The target is a bacterial protein containing a CENP-V/GFA domain. Its binding site combines charged helical patches, exposed loops and a largely hydrophobic surface formed by strands.

Target sequence: MTLEGGCYCGTVRYAAGGTPGLKAECHCRECQYITGGGPNYFMMMPVAEFSYTRGAPARFTRDDIPNPVTREFCPKCGTHLATRIPGLPTLVLKVGGLDDPAQYGKPGTAIYLCDAQPFHMVPDGIVRFETVPGA

The binder is a nanobody, which starts as: QVQLVESGGGVVQPGRSLRLSCAASGDRSRFSIMGWYRQAPGKQRELVASIRTENGKTNYADSVKGRFTISRDNSKNTMYLQMNSLKPEDTAVYYCAKIDRDFYIITDYWGQGTQVTVSS

Co-folded model of the target and the binder:
């Protein structure tokens, strides 16, 4: 299937194909900064089937740790769209940029619950991790 | 390069106090969990106390609550563990650790450890 999306202002657009590998919500403090306080609702999508179709994102990569991820966002309006993970053939696609976010459905997994705020509501019936799977 | 160096271990009698220090060098990260772990002979390494670098929030193992206090001096990039009312069961090698994370990327750093022995 092909998903389409972009930033709030329309400057940056993308298309994402393939099948989601993981649909999750991340409660880590870093994601809270990025989202303005919420968890990051995301799905893992194949890098090979993702492309920006209009404009180009700005990028942020931490320089204070080894092997950091790279976060991609609109340079004009700041909408965060995707996160690149070194060495992985999948990327984090953030659902807020989807043209139709309802296509996400719901997450099956919550990660980094060790950071969750009292106002984060985690659905019943999904798999919960204090950090990440396998940790 | 991040290096962690523990100090302050030693041999003490039950009921006495020790203060462990962990000096971090080469560390520039803003979002880390720093902590003290211990490993007693024949046991698995266990978390003793942790502190978040961004907000100072602490967490303690039940066995040390009320007796141990973790703190951090940001100006010296040094973490401390104040150990009061020491008991023989606190005898262990104590390790300083720093855990950096960025989504699924988790990198941890460990010191070489400092021996704490509590015996009469």
């Amino acid at each position: 299937m092909t998903l389409e999306g972009g930033c709030y202002c329309g400057t940056v657009r993308y298309a994402a194909g393939g099948t989601p590998g993981l649909k999750a919500e991340c409660h880590c403090r870093e994601c809270q900064y990025i989202t303005g306080g919420g968890p990051n609702y995301f799905m893992m999508m194949p890098v090979a089937e993702f492309s920006y179709t209009r404009g180009a994102p700005a990028r942020f990569t931490r320089d204070d740790i080894p092997n950091p991820v790279t976060r991609e966002f609109c340079p004009k309006c700041g909408t965060h769209l995707a996160t690149r993970i070194p060495g992985l053939p999948t990327l984090v696609l953030k659902v807020g940029g989807l043209d139709d976010p309802a296509q996400y459905g719901k997450p099956g997994t919550a990660i980094y619950l060790c950071d969750a705020q009292p106002f984060h509501m985690v659905p019943d019936g999904i798999v919960r991790f204090e950090t990440v799977p396998g940790a | 390069q991040v290096q962690l160096v523990e100090s302050g271990g030693g041999v003490v009698q039950p009921g006495r106090s020790l203060r462990l220090s962990c000096a971090a060098s080469g560390d520039r990260s803003r979002f880390s969990i720093m902590g003290w772990y211990r490993q007693a002979p024949g046991k698995q390494r266990e978390l003793v106390a942790s502190i978040r670098t961004e907000n100072g929030k602490t967490n303690y193992a039940d066995s040390v609550k009320g007796r141990f206090t973790i703190s951090r001096d940001n100006s010296k990039n040094t973490m401390y563990l104040q150990m009061n009312s020491l008991k023989p069961e606190d005898t262990a090698v104590y390790y300083c650790a720093k855990i950096d994370r960025d989504f699924y990327i988790i990198t941890d750093y460990w010191g070489q450890g400092t021996q704490v022995t509590v015996s009469s």

Residues are numbered sequentially along each chain, not by an antibody scheme. All structures, and all verdicts on whether a mutation helps, harms or leaves binding alone, come from computation rather than measurement.

Round 1 pairs R101→N with I105→V in the binder's CDR3. R101 forms salt bridges with target E30 and D115, rests against target Y112 and hydrogen-bonds through its backbone to target R62; I105 only grazes the target around P66 and I85. Predicted affinity decreases sharply. No reliable bound arrangement emerges, and although the lost positive charge is a plausible cause, the two effects cannot be separated.

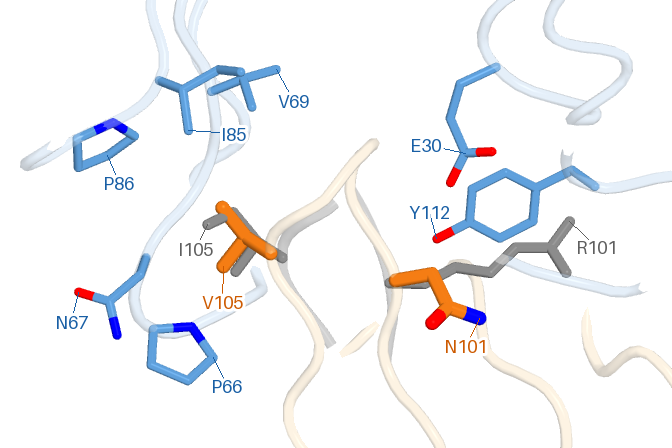
R101→N and I105→V near target E30, P66, I85 and Y112, with old side chains gray, new ones orange and target residues blue. The close-ups each come from a single predicted structure, whose polar contacts are dashed; the text goes by what most predictions agree on, which may be fewer bonds.

Round 2 makes S29→K in CDR1, where serine lightly touches target R62, D64 and I65. This is predicted to weaken binding greatly. The variant cannot be placed with confidence; perhaps lysine is too long here, or is repelled by target R62.

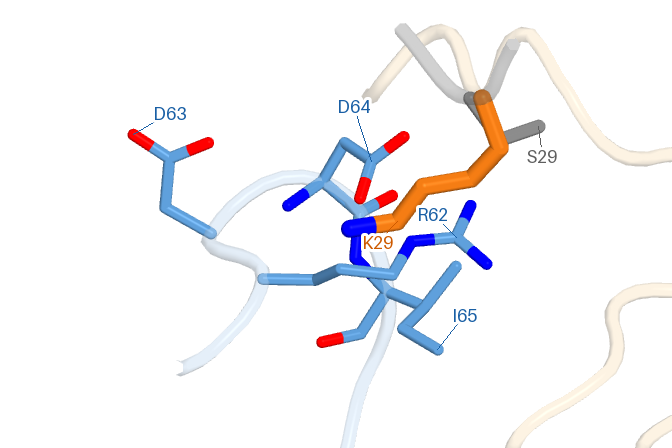
S29→K, overlaid on the earlier design's pose, beside target R62, D63, D64 and I65.

Round 3 tries R101→H alone, replacing the arginine that bridges target E30 and D115. Predicted affinity decreases, so the starting design remains the current lead. The new contacts are uncertain, but a shorter, mostly neutral histidine is unlikely to keep both salt bridges.

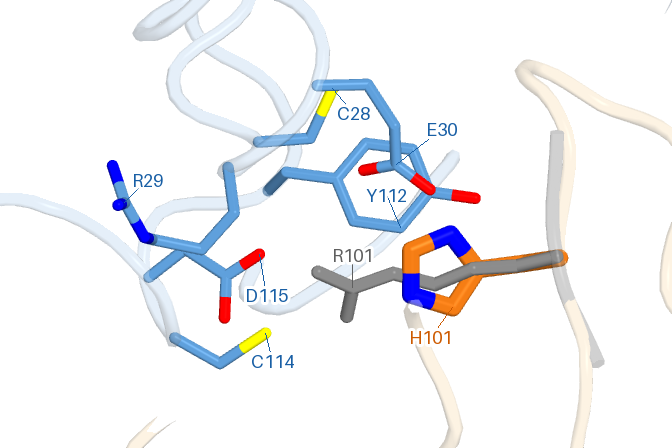
R101→H near target E30, Y112 and D115.

Round 4 combines D100→W and R101→P, changing an aspartate that lies against target I65 along with the same arginine. Together they are predicted to strengthen binding, and both are carried forward. W100 covers target I65 and P66, while P101 fits against target C28, E30 and Y112. The nanobody also shifts: CDR1 gains contacts with target R62, D64 and Y112, and binder F103 leaves target F42 and I85. A broad ring and a stiffer loop may outweigh the lost salt bridges, though neither mutation can be credited alone.

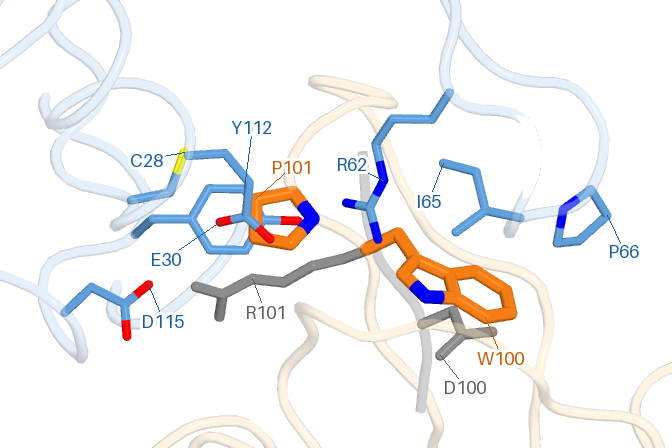
D100→W and R101→P among target C28, E30, I65, P66 and Y112.

Round 5 applies P101→L to the proline now touching target C28, E30 and Y112. A large decrease in predicted affinity follows. With no dependable model of the complex, one can only infer that proline's compact shape or backbone restraint matters.

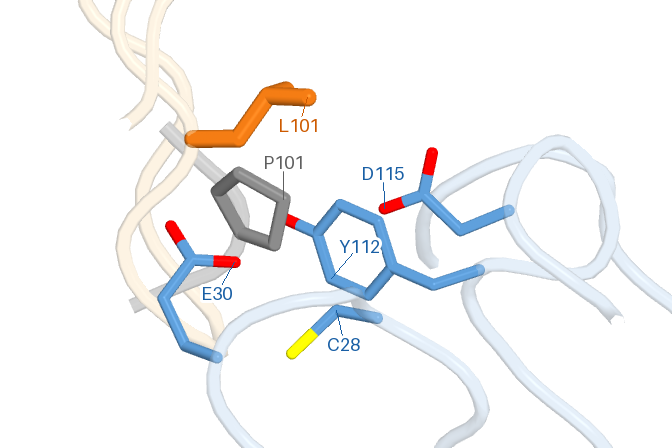
P101→L beside target C28, E30, Y112 and D115.

Round 6 introduces F103→K, at a phenylalanine that now rests only on target N67. Predicted affinity increases, and the mutation joins the current lead. K103 lies along target I65 and hydrogen-bonds to the backbone of target P66, while binder I106 reaches target V132. Lysine probably suits this loop because it offers both a hydrocarbon stem and a polar tip.

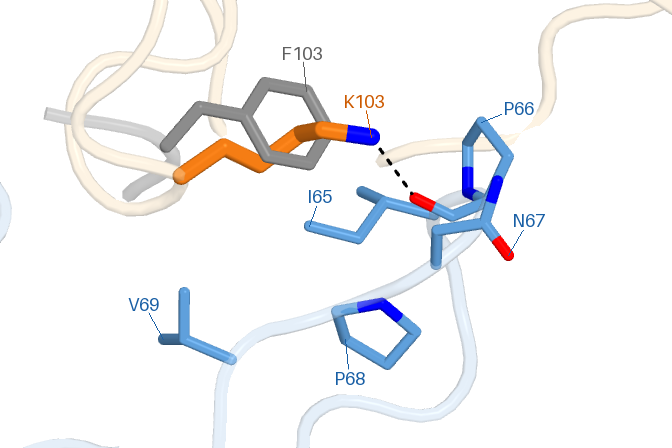
F103→K next to target I65, P66 and N67.

Round 7 makes T107→I, where threonine has no lasting target contact in the current lead. The mutation is predicted to strengthen binding and is kept. Binder I107 and I105 now meet target V132, and binder Y104 gains contact with target C31 and a backbone hydrogen bond to target Y112. Binder L47, K103 and I106 lose some packing, but better hydrophobic cover of target V132 seems to compensate.

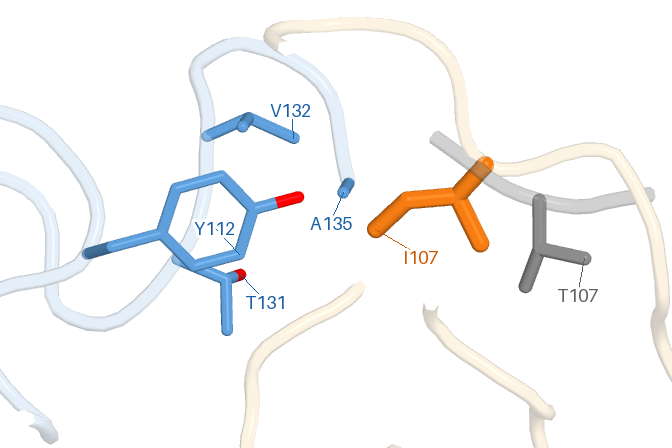
T107→I near target Y112, T131, V132 and A135.

Round 8 brings together W100→E and I105→V. The tryptophan sits on target I65 and P66, the isoleucine on target V132. Predicted affinity decreases steeply. E100 retains only target I65, V105 scarcely reaches the target, and CDR1 loses packing even as the framework gains some. Reduced nonpolar surface at either position could be responsible.

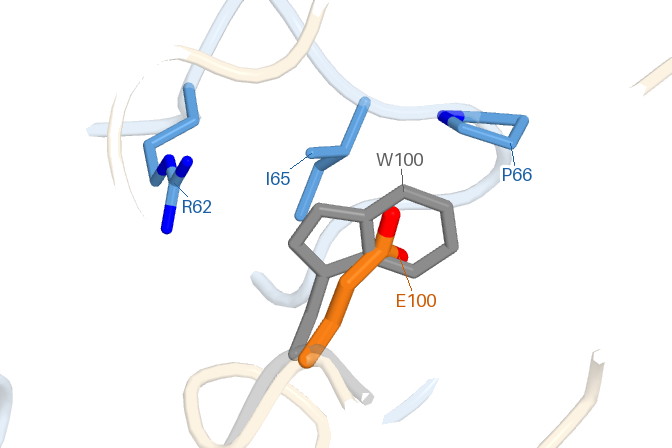
W100→E beside target R62, I65 and P66.

Round 9 couples S32→E, at a serine that brushes target E30, with I105→V, again at the contact with target V132. The pair is predicted to weaken binding. E32 finds no stable partner, V105 makes only glancing contact, and several other contacts rearrange. Repulsion from target E30 and the shorter valine are both possible causes.

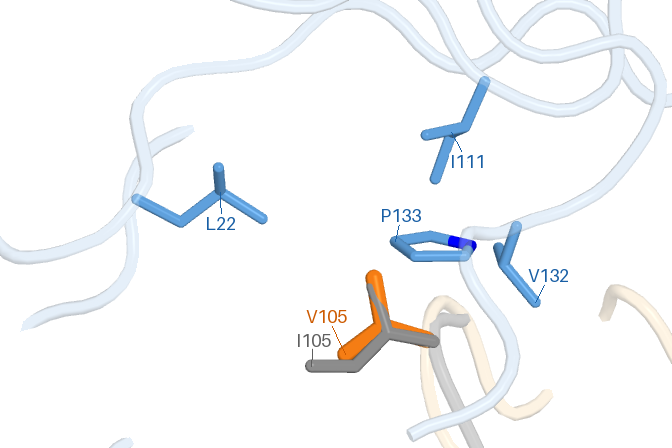
I105→V near target L22, I111, V132 and P133.

In round 10, I106→T replaces an isoleucine lying against target L88. Predicted affinity is essentially unchanged, and the current lead keeps I106. Threonine makes no persistent contact, binder Y104 loses its backbone hydrogen bond, and binder I105 leaves target V132. The contacts do not explain why these losses cost so little.

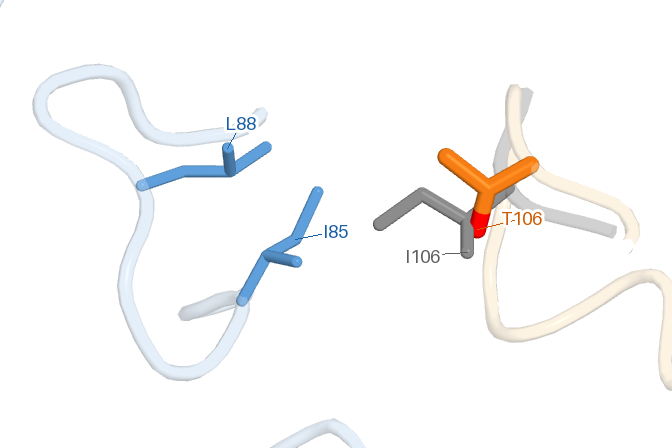
I106→T beside target I85 and L88.

Round 11 combines S50→R in CDR2 with Y104→M. S50 just grazes target C114. Y104 nestles among target C31, F42, T83, I85 and V92, hydrogen-bonding to target N40 and, through its backbone, target Y112. Binding is predicted to weaken greatly. R50 gains packing and a salt bridge with target E130, but M104 retains only target F42 and I85, and binder Y37 and N59 lose hydrogen bonds. An underfilled pocket is a likely cause, though arginine may also disturb its neighbors.

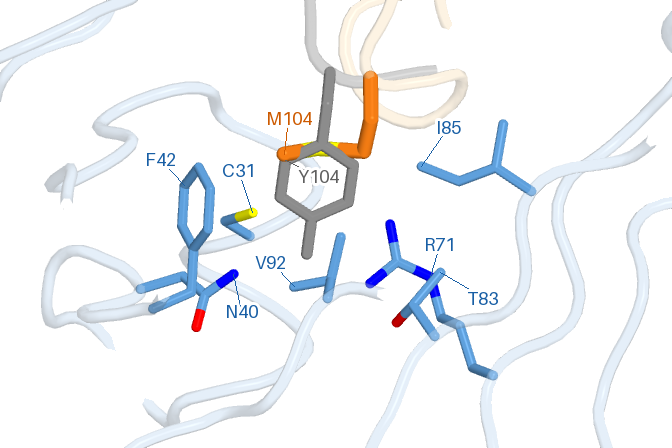
Y104→M among target C31, N40, F42, T83, I85 and V92.

Round 12 makes I33→L and W100→V, at residues touching target Y112 and target I65 and P66, respectively. Predicted affinity decreases. L33 now only skims target Y112, and V100 reaches target I65 but not P66. Both replacements are hydrophobic, which suggests that shape or size also counts.

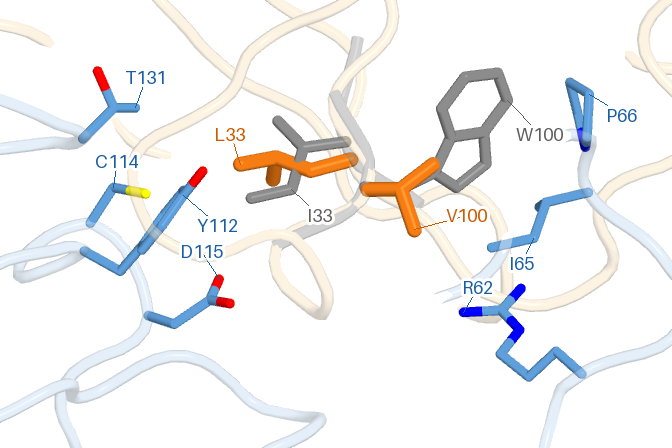
I33→L and W100→V with target I65, P66, Y112 and C114.

Round 13 tests P101→I, at the proline set against target C28, E30 and Y112. This is predicted to weaken binding severely. As with leucine, no trustworthy pose results, supporting the inference that a hydrophobic side chain cannot stand in for proline's ring.

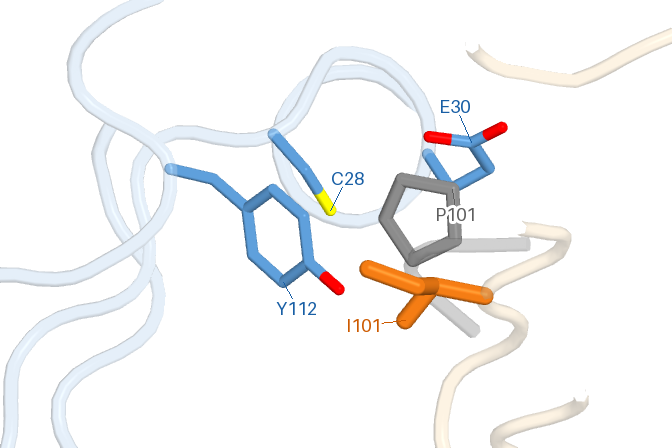
P101→I, overlaid on the earlier design's pose, near target C28, E30 and Y112.

Round 14 turns to R52→Y in CDR2. The arginine lies against target R29 and forms salt bridges with target E30 and D115. Predicted affinity decreases sharply. Tyrosine touches target R29 and D115 but offers no charge; the nanobody shifts, and binder P101, D102 and I105 lose contacts. The arginine probably anchors the binder on this acidic patch.

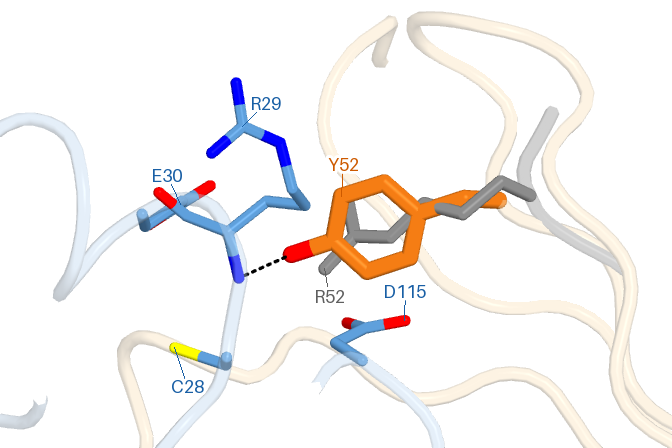
R52→Y beside target R29, E30 and D115.

Round 15 reverses a charge with D102→K. The aspartate pairs with target R62 and R71, although it also sits against the like-charged target E30. The result is a large decrease in predicted affinity. The bound geometry is uncertain, but lysine would presumably trade attraction to those arginines for repulsion.

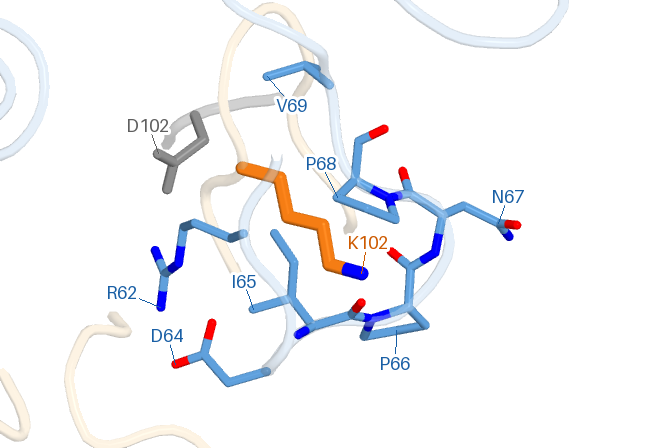
D102→K near target R62, D64, I65 and V69.

Round 16 makes S50→H alone, at the serine just within reach of target C114. Binding is predicted to weaken. Histidine presses against that cysteine, but binder N59 loses its hydrogen bond to target E130. The R50 variant lost the same bond, suggesting that larger side chains crowd this spot.

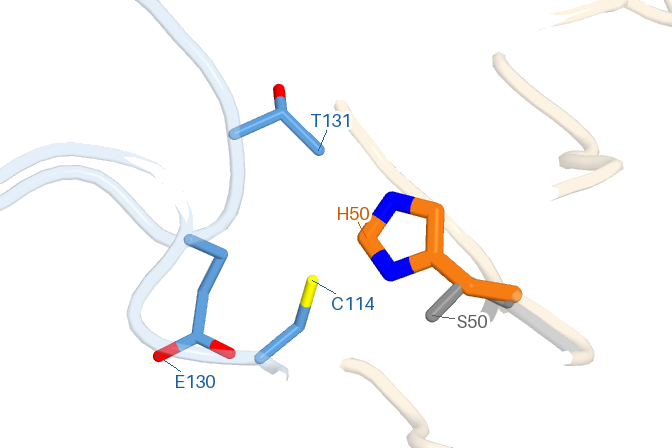
S50→H beside target C114, E130 and T131.

The best design overall is the one from round 7, carrying D100→W, R101→P, F103→K and T107→I. Its interface is modelled with confidence, and its predicted affinity is far higher than that of the start.

Final sequence: QVQLVESGGGVVQPGRSLRLSCAASGDRSRFSIMGWYRQAPGKQRELVASIRTENGKTNYADSVKGRFTISRDNSKNTMYLQMNSLKPEDTAVYYCAKIWPDKYIIIDYWGQGTQVTVSS

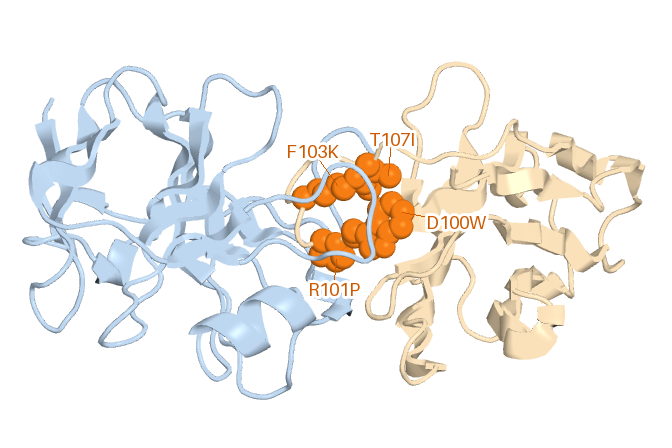
The whole final complex, with the target pale blue, the binder pale orange and side chains that differ from the start as orange spheres.

Against this target, the predictions favor a closely fitted CDR3 supported by complementary charges. In the binder, that means a broad aromatic at 100 over target I65 and P66, paired with proline at 101, and tyrosine at 104 to fill the pocket around target F42 while bonding to target N40. Lysine at 103 suits the target's loop backbone, and isoleucines at 105 and 107 cover target V132. The evidence for positions 100, 104 and 105 comes only from paired mutations. Binder R52 should face target E30 and D115, and binder D102 should face target R62 and R71, while position 106 tolerates threonine. The predictions argue against removing the charge at 52, reversing it at 102, replacing P101 with a branched hydrophobic residue, or swapping the small serines at 29 and 50 for the larger side chains tried there.